# Substitutions in a minibinder against a cyanophycin synthase-like domain

An isoleucine on a strand of the target offered the binder both a hydrophobic side chain to lean on and a backbone open to hydrogen bonding. Nearby lay a leucine-rich helix, with charged residues around the rim of the site. The target was a cyanophycin synthase-like N-terminal domain-containing protein from the Terrabacteria group, and the binder was a helical minibinder of 74 residues. All structures and effects on binding described here were computed, not measured in a laboratory.

Target sequence: MATLVVERVAIERDRMALLVRVAGGPAAHLSPEAAARLLQARPRLARHACVNAQGEPFGAILDRTSLPHILEHLIIDFQAELADRSAATFVGTTEWLNEREGLARVEVNFTDDLIALAALKAARALMEGMVD

Starting binder: MSKEGKALIIKLHETTGFILAFLATGPPPEKVRKAYEFLERVERIIAVVEAGEDERARREIKQMKEDIWEELLA

Modelled complex:
Amino acid sequence: MATLVVERVAIERDRMALLVRVAGGPAAHLSPEAAARLLQARPRLARHACVNAQGEPFGAILDRTSLPHILEHLIIDFQAELADRSAATFVGTTEWLNEREGLARVEVNFTDDLIALAALKAARALMEGMVD
Amino acid sequence: MSKEGKALIIKLHETTGFILAFLATGPPPEKVRKAYEFLERVERIIAVVEAGEDERARREIKQMKEDIWEELLA
């Protein structure tokens, strides 16, 4: 069963760092149907800027990008929603620490760590509904 | 109290508010018990700040936030 598990959360001064384990590692993706449902639930993802090998907007690569990368963008999206009155810009990074074991590191900045934690909870719950 | 200490106290009060909001969602009894333990932990860290031990307080706040994820939110 393809699953995504947040194994560790580190709260630093201005960023949240996650250790994330994905069954299937880099090959695990959302189905096109799940990607479409996710985009319908969070339409702002379509406009997220990201650097990717395809040179495309994030919304166009949802079914071809890694699950930890999707989690990163969901945390960013939920933070932007929850911090509506802030001028803050949220950015993140995702990298595989061990592709064979499916271990990734996700980092996202925050201005309020409680909002970041709430965003992580919401993002994790939404992803769990999308991953078979 | 230092300017940094006052900022830590504000953060700790915000954490109290977060835990109270979590309690208002009606979580199961085990999580209610843990939430009250976190409220007591916030008070202990406030005392650390009031004693002027800002670096220790920062470390304890960091650990508390990570434990909140693990014990209440995960």
């Amino acid at each position: 069963m393809a699953t995504l598990v947040v194994e560790r959360v580190a709260i630093e001064r201005d960023r949240m760092a996650l250790l994330v384990r994905v069954a299937g590692g880099p090959a695990a993706h959302l189905s096109p149907e799940a990607a479409a449902r996710l985009l319908q639930a969070r339409p702002r993802l379509a406009r997220h800027a990201c650097v990717n090998a395809q040179g495309e907007p994030f919304g166009a690569i949802l079914d071809r990008t890694s699950l930890p990368h999707i989690l990163e963008h969901l945390i960013i999206d939920f933070q932007a929603e929850l911090a509506d009155r802030s001028a803050a810009t949220f950015v993140g990074t995702t990298e595989w620490l061990n592709e064979r074991e499916g271990l990734a590191r996700v980092e996202v900045n925050f201005t309020d760590d409680l909002i970041a934690l709430a965003a992580l909870k919401a993002a994790r719950a939404l992803m769990e509904g999308m991953v078979d | 109290m230092s300017k940094e200490g006052k900022a830590l106290i504000i953060k700790l009060h915000e954490t109290t508010g977060f835990i109270l909001a979590f309690l208002a969602t009606g979580p199961p009894p085990e999580k209610v018990r843990k939430a009250y333990e976190f409220l007591e932990r916030v008070e202990r860290i406030i005392a650390v700040v009031e004693a002027g031990e800002d670096e220790r307080a920062r470390r304890e706040i960091k650990q508390m936030k990570e434990d909140i994820w693990e014990e209440l939110l995960a």

Each step altered the parent, meaning the best design up to that point. All substitutions were in the binder.

## Arg58Trp and Lys62His

In the binder's third helix, Arg58 sat near the like charge of target Arg13, and Lys62 rested against target Ile11. Replacing both was predicted to weaken binding. The variant could not be placed reliably on the target, so any relief of charge repulsion was apparently outweighed.

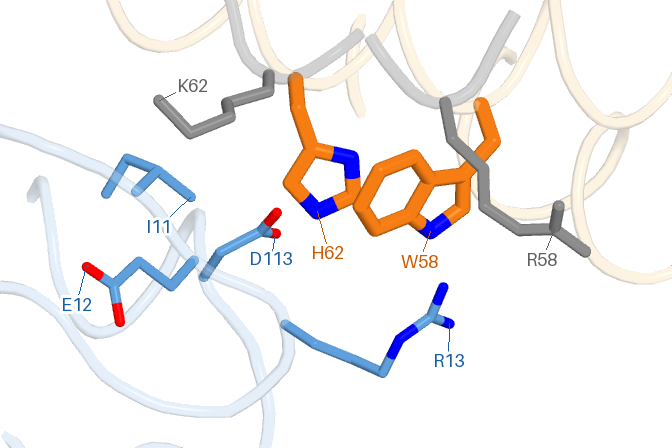
Lys62His and Arg58Trp, with old side chains in gray, new ones in orange, and target Ile11, Glu12, Arg13 and Asp113 in blue. These views use one predicted model apiece and draw its polar contacts as dashes; some don't hold up in repeat predictions, and the text doesn't count them.

## Trp69Tyr

Trp69, further along the third helix, lay against target Val9, Leu117, Leu120 and Lys121. With tyrosine there, predicted affinity decreased. The new ring kept the valine and leucine contacts and hydrogen-bonded to target Arg124, but binder Leu73 lost its backbone hydrogen bonds to target Lys121 and Arg124. Tyrosine probably filled the hydrophobic space between strand and helix less well than the larger indole.

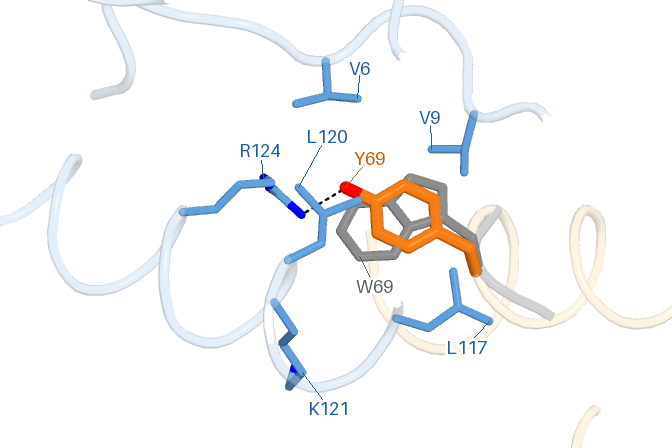
Trp69Tyr with target Val6, Val9, Leu117, Leu120, Lys121 and Arg124.

## Arg58Ala and Lys62Phe

This step shortened Arg58, near target Arg13, and put a ring in place of Lys62, which touched target Ile11. The pair was predicted to be strongly deleterious. No dependable binding pose emerged, leaving it unclear which substitution did the harm.

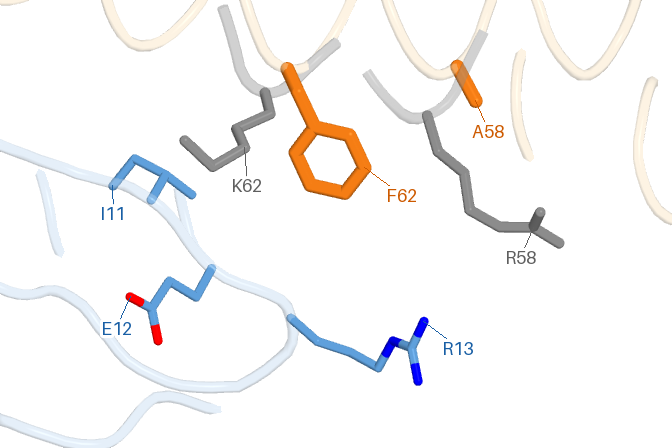
Lys62Phe and Arg58Ala beside target Ile11, Glu12 and Arg13.

## Glu66Arg and Leu73Arg

In the third helix, Glu66 touched target Ala10 and Ile11 and hydrogen-bonded to the latter's backbone, while Leu73 met target Leu117 and Lys121. When both became arginine, predicted binding was greatly reduced, and the binder's position became uncertain. An arginine side chain cannot accept a hydrogen bond as glutamate does, and added positive charge may have been unwelcome near target Lys121 and Arg124.

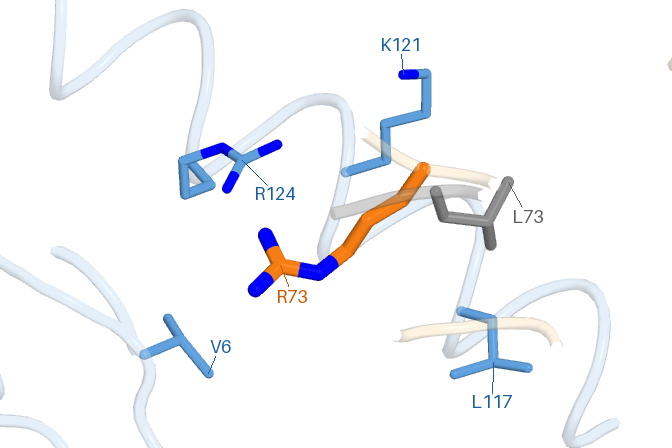
Leu73Arg laid onto the parent's pose, with target Val6, Leu117, Lys121 and Arg124.

## Phe38Leu

Phe38, in the binder's second helix, had no lasting contact with the target. Leucine in its place was predicted to improve binding, and this variant became the parent. Leu38 had no lasting contact either, so the gain had no direct explanation at the interface, though the binder's own helices may have settled differently.

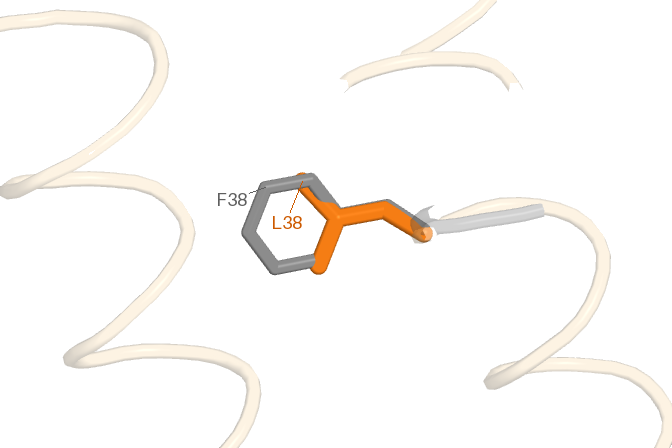
Phe38Leu, with no target residue close enough to be drawn.

## Leu8Phe and Lys65Leu

Leu8 in the first helix did not consistently touch the target. Lys65 in the third lay across target Ile11, Asp113 and Leu114 and formed a salt bridge with the aspartate. Predicted affinity decreased sharply with the two substitutions, and no trustworthy complex was obtained. Extra bulk at position 8 might have disturbed the binder's fold, but the two effects could not be separated.

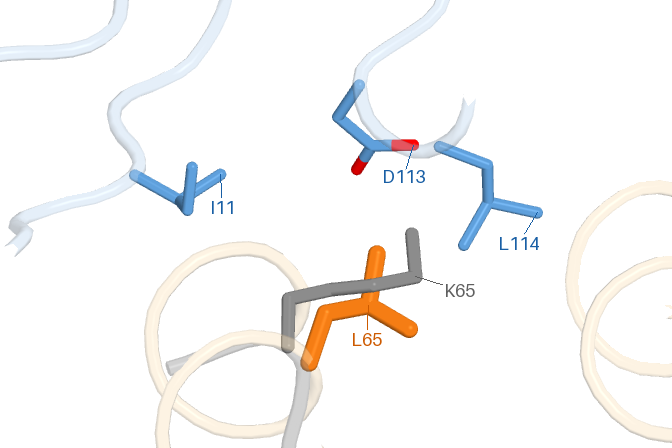
Lys65Leu laid onto the parent's pose, with target Ile11, Asp113 and Leu114.

## Lys65Tyr

Here Lys65 alone was replaced, at its seat on target Ile11, Asp113 and Leu114. Tyrosine was predicted to impair binding. It kept those neighbors and reached target Leu117, but gave up the salt bridge. A rigid aromatic ring may have fitted too poorly to repay that loss.

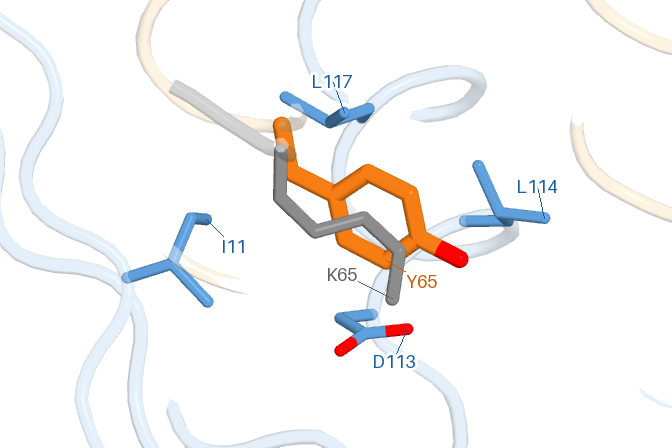
Lys65Tyr with target Ile11, Asp113, Leu114 and Leu117.

## Glu14Met and Trp69Phe

Glu14 in the first helix sat close to the similarly negative target Asp112. In this parent, Trp69 contacted target Val6, Val9, Leu117, Leu120, Lys121 and Arg124. Changing both was predicted to weaken binding severely, and no clear pose remained. Given the tyrosine result, the smaller ring at position 69 was the likelier cause.

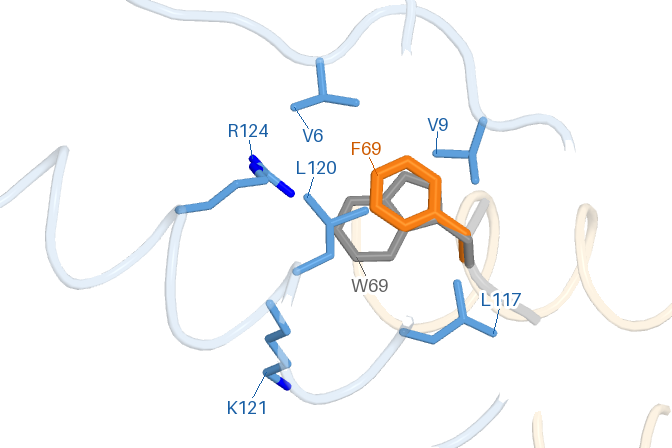
Trp69Phe among target Val6, Val9, Leu117, Leu120, Lys121 and Arg124.

## Glu70Leu

Glu70, in the third helix, had no steady partner on the target. Predicted binding was reduced when it became leucine. Leu70 found no partner either, while binder Glu66 lost its packing against target Ile11 and binder Leu73 lost its backbone hydrogen bond to target Lys121. The cost seemed indirect, perhaps a shift in how the helix sat.

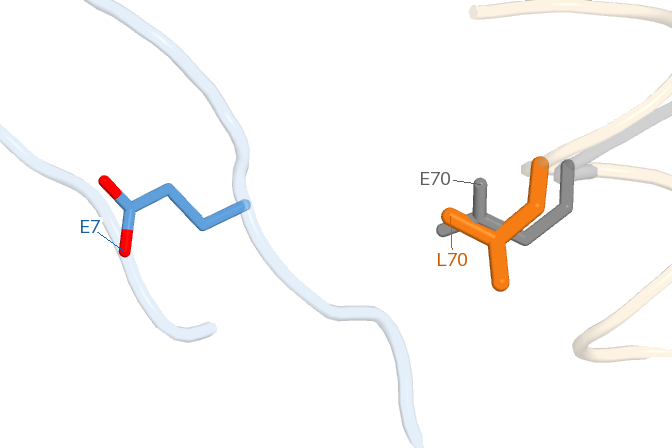
Glu70Leu with target Glu7.

## Arg58Lys and Lys62Arg

These substitutions both preserved positive charge. Arg58 lay near target Arg13, and Lys62 now had a salt bridge to target Glu12 as well as its contact with target Ile11. The exchange was predicted to be deleterious. Lys58 made no regular target contact, and Arg62 touched the isoleucine without the salt bridge, whose loss may have contributed.

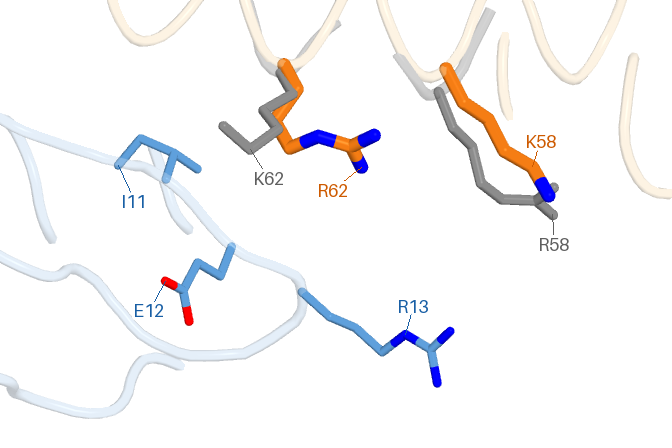
Lys62Arg and Arg58Lys near target Ile11, Glu12 and Arg13.

## Lys11His and Lys62Met

Binder Lys11, in the first helix, formed salt bridges with target Asp112 and Asp113 and touched target Leu114. Lys62 engaged target Ile11 and Glu12. Predicted binding was essentially unchanged by replacing both, and the parent was kept. His11 hydrogen-bonded to target Asp113 and retained the leucine contact, Met62 lay against target Glu12, and binder Lys65 reached target Leu117. The new contacts may have offset the lost salt bridges, which often contribute little when exposed to water.

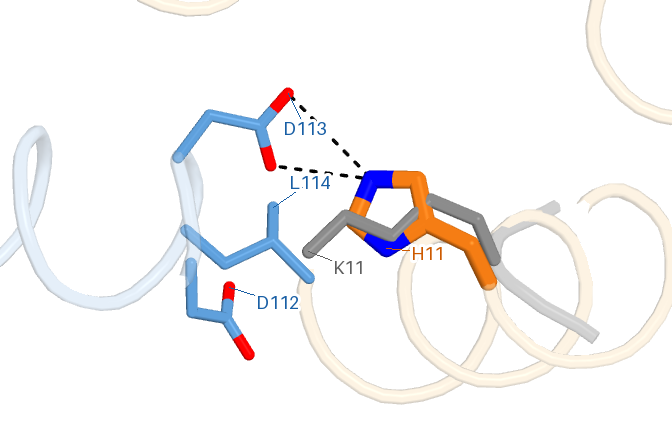
Lys11His with target Asp112, Asp113 and Leu114.

## Glu66Trp and Glu70Asn

Of these two binder glutamates, Glu66 held the target strand at Ala10 and Ile11, whereas Glu70 had no stable contact. Their replacement was predicted to impair binding greatly. The binder had no well-defined placement afterward, plausibly because tryptophan was too bulky and could not reproduce the carboxylate's bond to the target backbone.

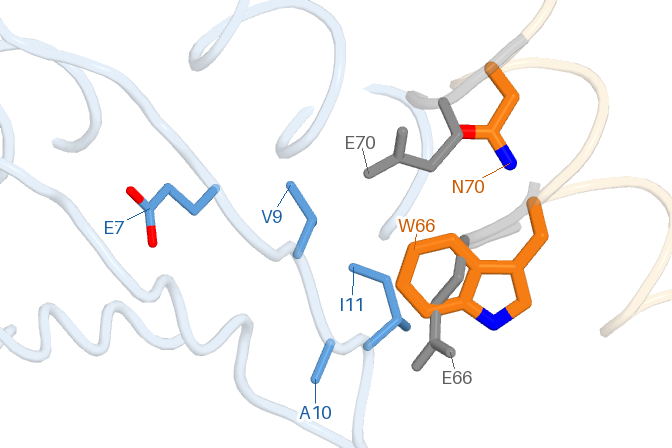
Glu66Trp and Glu70Asn with target Glu7, Val9, Ala10 and Ile11.

## Arg58Asn and Glu66Asn

Asparagine replaced both Arg58, near target Arg13, and Glu66, bonded to the backbone of target Ile11. A large decrease in predicted affinity followed, again without a reliable pose. Asparagine can accept hydrogen bonds but may have been too short to reach the strand, although position 58 could also have contributed.

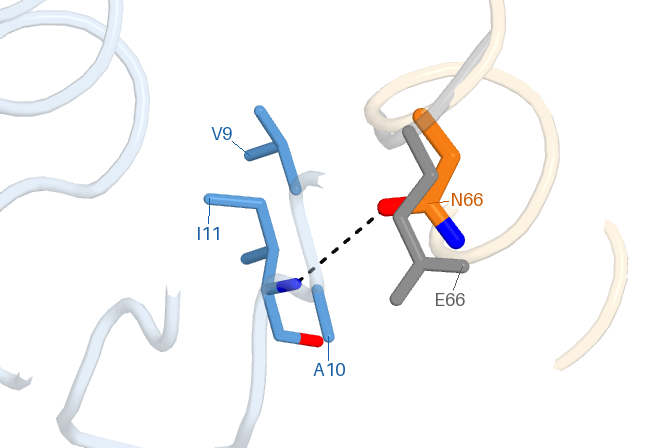
Glu66Asn beside target Val9, Ala10 and Ile11.

## Lys62Phe and Trp69Val

Lys62 contacted target Ile11 and Glu12, and Trp69 spanned the patch around target Val9 and Leu120. Together, phenylalanine and valine were predicted to be highly deleterious. The geometry of the complex was left unresolved. Valine probably left much of the patch uncovered, consistent with the other smaller residues tried at position 69.

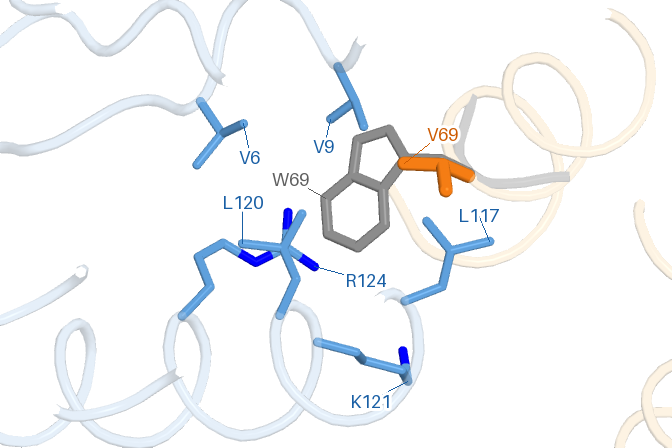
Trp69Val laid onto the parent's pose, with target Val6, Val9, Leu117, Leu120, Lys121 and Arg124.

## Lys65Leu and Ala74Arg

Lys65 touched target Ile11 and Leu114 and paired with target Asp113. Ala74, the binder's last residue, made a backbone hydrogen bond to target Arg124. The two substitutions were predicted to strengthen binding greatly, and both were carried forward into the new parent.

Leu65 kept the lysine's packing and added target Leu117, without the salt bridge. Arg74 retained the bond to target Arg124 and hydrogen-bonded to the backbone of target Val6 and Glu7, while binder Leu73 lost its backbone bond to target Lys121. Leucine plausibly suited its hydrophobic neighbors, and the long arginine may have tied the binder's end to the strand, but neither was tested alone. The earlier loss with Lys65Leu evidently depended on its context, which included Leu8Phe and lacked Arg74.

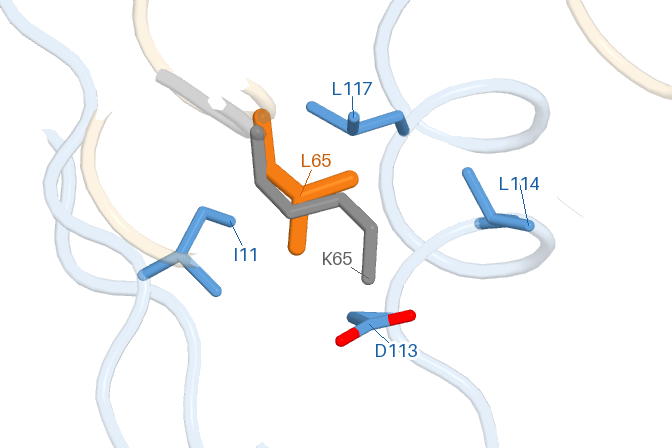
Lys65Leu with target Ile11, Asp113, Leu114 and Leu117.

## Lys62Met and Leu65Trp

Lys62 leaned on target Ile11, and Leu65 nestled among target Ile11, Asp113, Leu114 and Leu117. With methionine and tryptophan, predicted binding was much reduced, and no convincing pose was found. Since Lys62Met had been tolerated in another pairing, crowding by the indole at position 65 was the more likely reason.

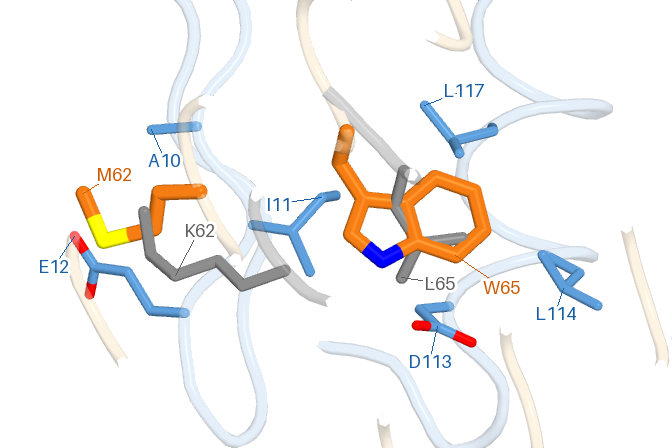
Leu65Trp and Lys62Met with target Ala10, Ile11, Glu12, Asp113, Leu114 and Leu117.

## Phe18Gly and Ile68Tyr

Phe18 in the first helix rested on target Leu114, while Ile68 in the third only grazed target Leu117. This step was predicted to weaken binding by a wide margin. The variant's placement was uncertain. Glycine would remove a hydrophobic contact and could loosen the helix, and tyrosine may have crowded its neighbors.

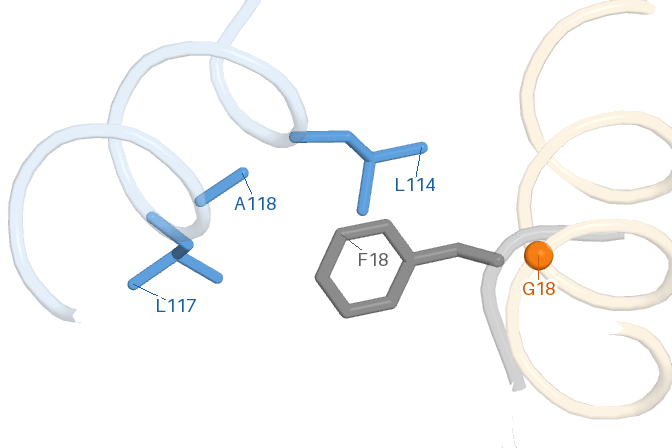
Phe18Gly laid onto the parent's pose, with target Leu114, Leu117 and Ala118.

## Ile68Leu and Arg74Asn

Ile68 brushed target Leu117, and Arg74 bonded to target Val6, Glu7 and Arg124. The pair of substitutions was predicted to be about neutral, so the parent stayed. Leu68 made the same faint contact, and Asn74 hydrogen-bonded to target Arg124 but not to the strand. Binder Trp69 gained contact with target Arg124, and binder Leu65 lost target Leu114. The arginine's bonds to the strand therefore appeared replaceable.

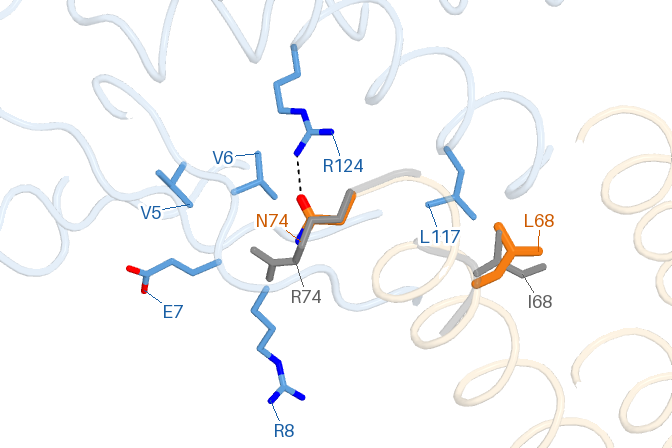
Arg74Asn and Ile68Leu with target Val5, Val6, Glu7, Arg8, Leu117 and Arg124.

## The design with Phe38Leu, Lys65Leu and Ala74Arg

The best design overall carried these three substitutions. Its predicted binding was greatly improved over the start, and its interface was modelled with confidence.

Final binder: MSKEGKALIIKLHETTGFILAFLATGPPPEKVRKAYELLERVERIIAVVEAGEDERARREIKQMLEDIWEELLR

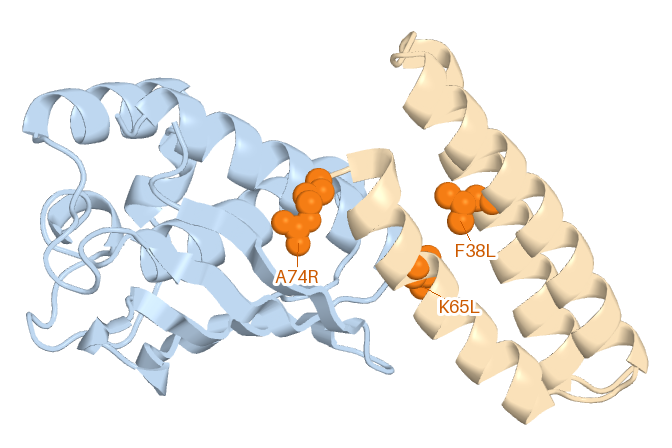
The final complex, with the target in pale blue, the binder in pale orange, and side chains that differ from the start as orange spheres.

## What the predictions favored

The binder's third helix carried most of the interface. The predictions favored tryptophan at position 69, over target Val9 and Leu120, and glutamate at 66, bonded to the backbone of target Ile11. At 65, they favored leucine against target Ile11, Leu114 and Leu117, accompanied by a hydrogen-bonding side chain at 74, either arginine or asparagine. Binder Phe18 and Leu73 supplied flanking hydrophobic contacts, although they, like Glu66, were only changed in paired substitutions. Away from the interface, leucine was preferred to phenylalanine at 38, and glutamate to leucine at 70.

The changes to avoid, by these predictions, were smaller residues at 69, aromatic rings at 65 and probably 62, and replacement of Glu66. Several salt bridges at the rim could be traded for other contacts, yet no variant that replaced binder Glu14 or Arg58 came out ahead, despite the like charges nearby. Well-fitted hydrophobic packing and a hydrogen bond to the target strand appeared to matter more than matching charges.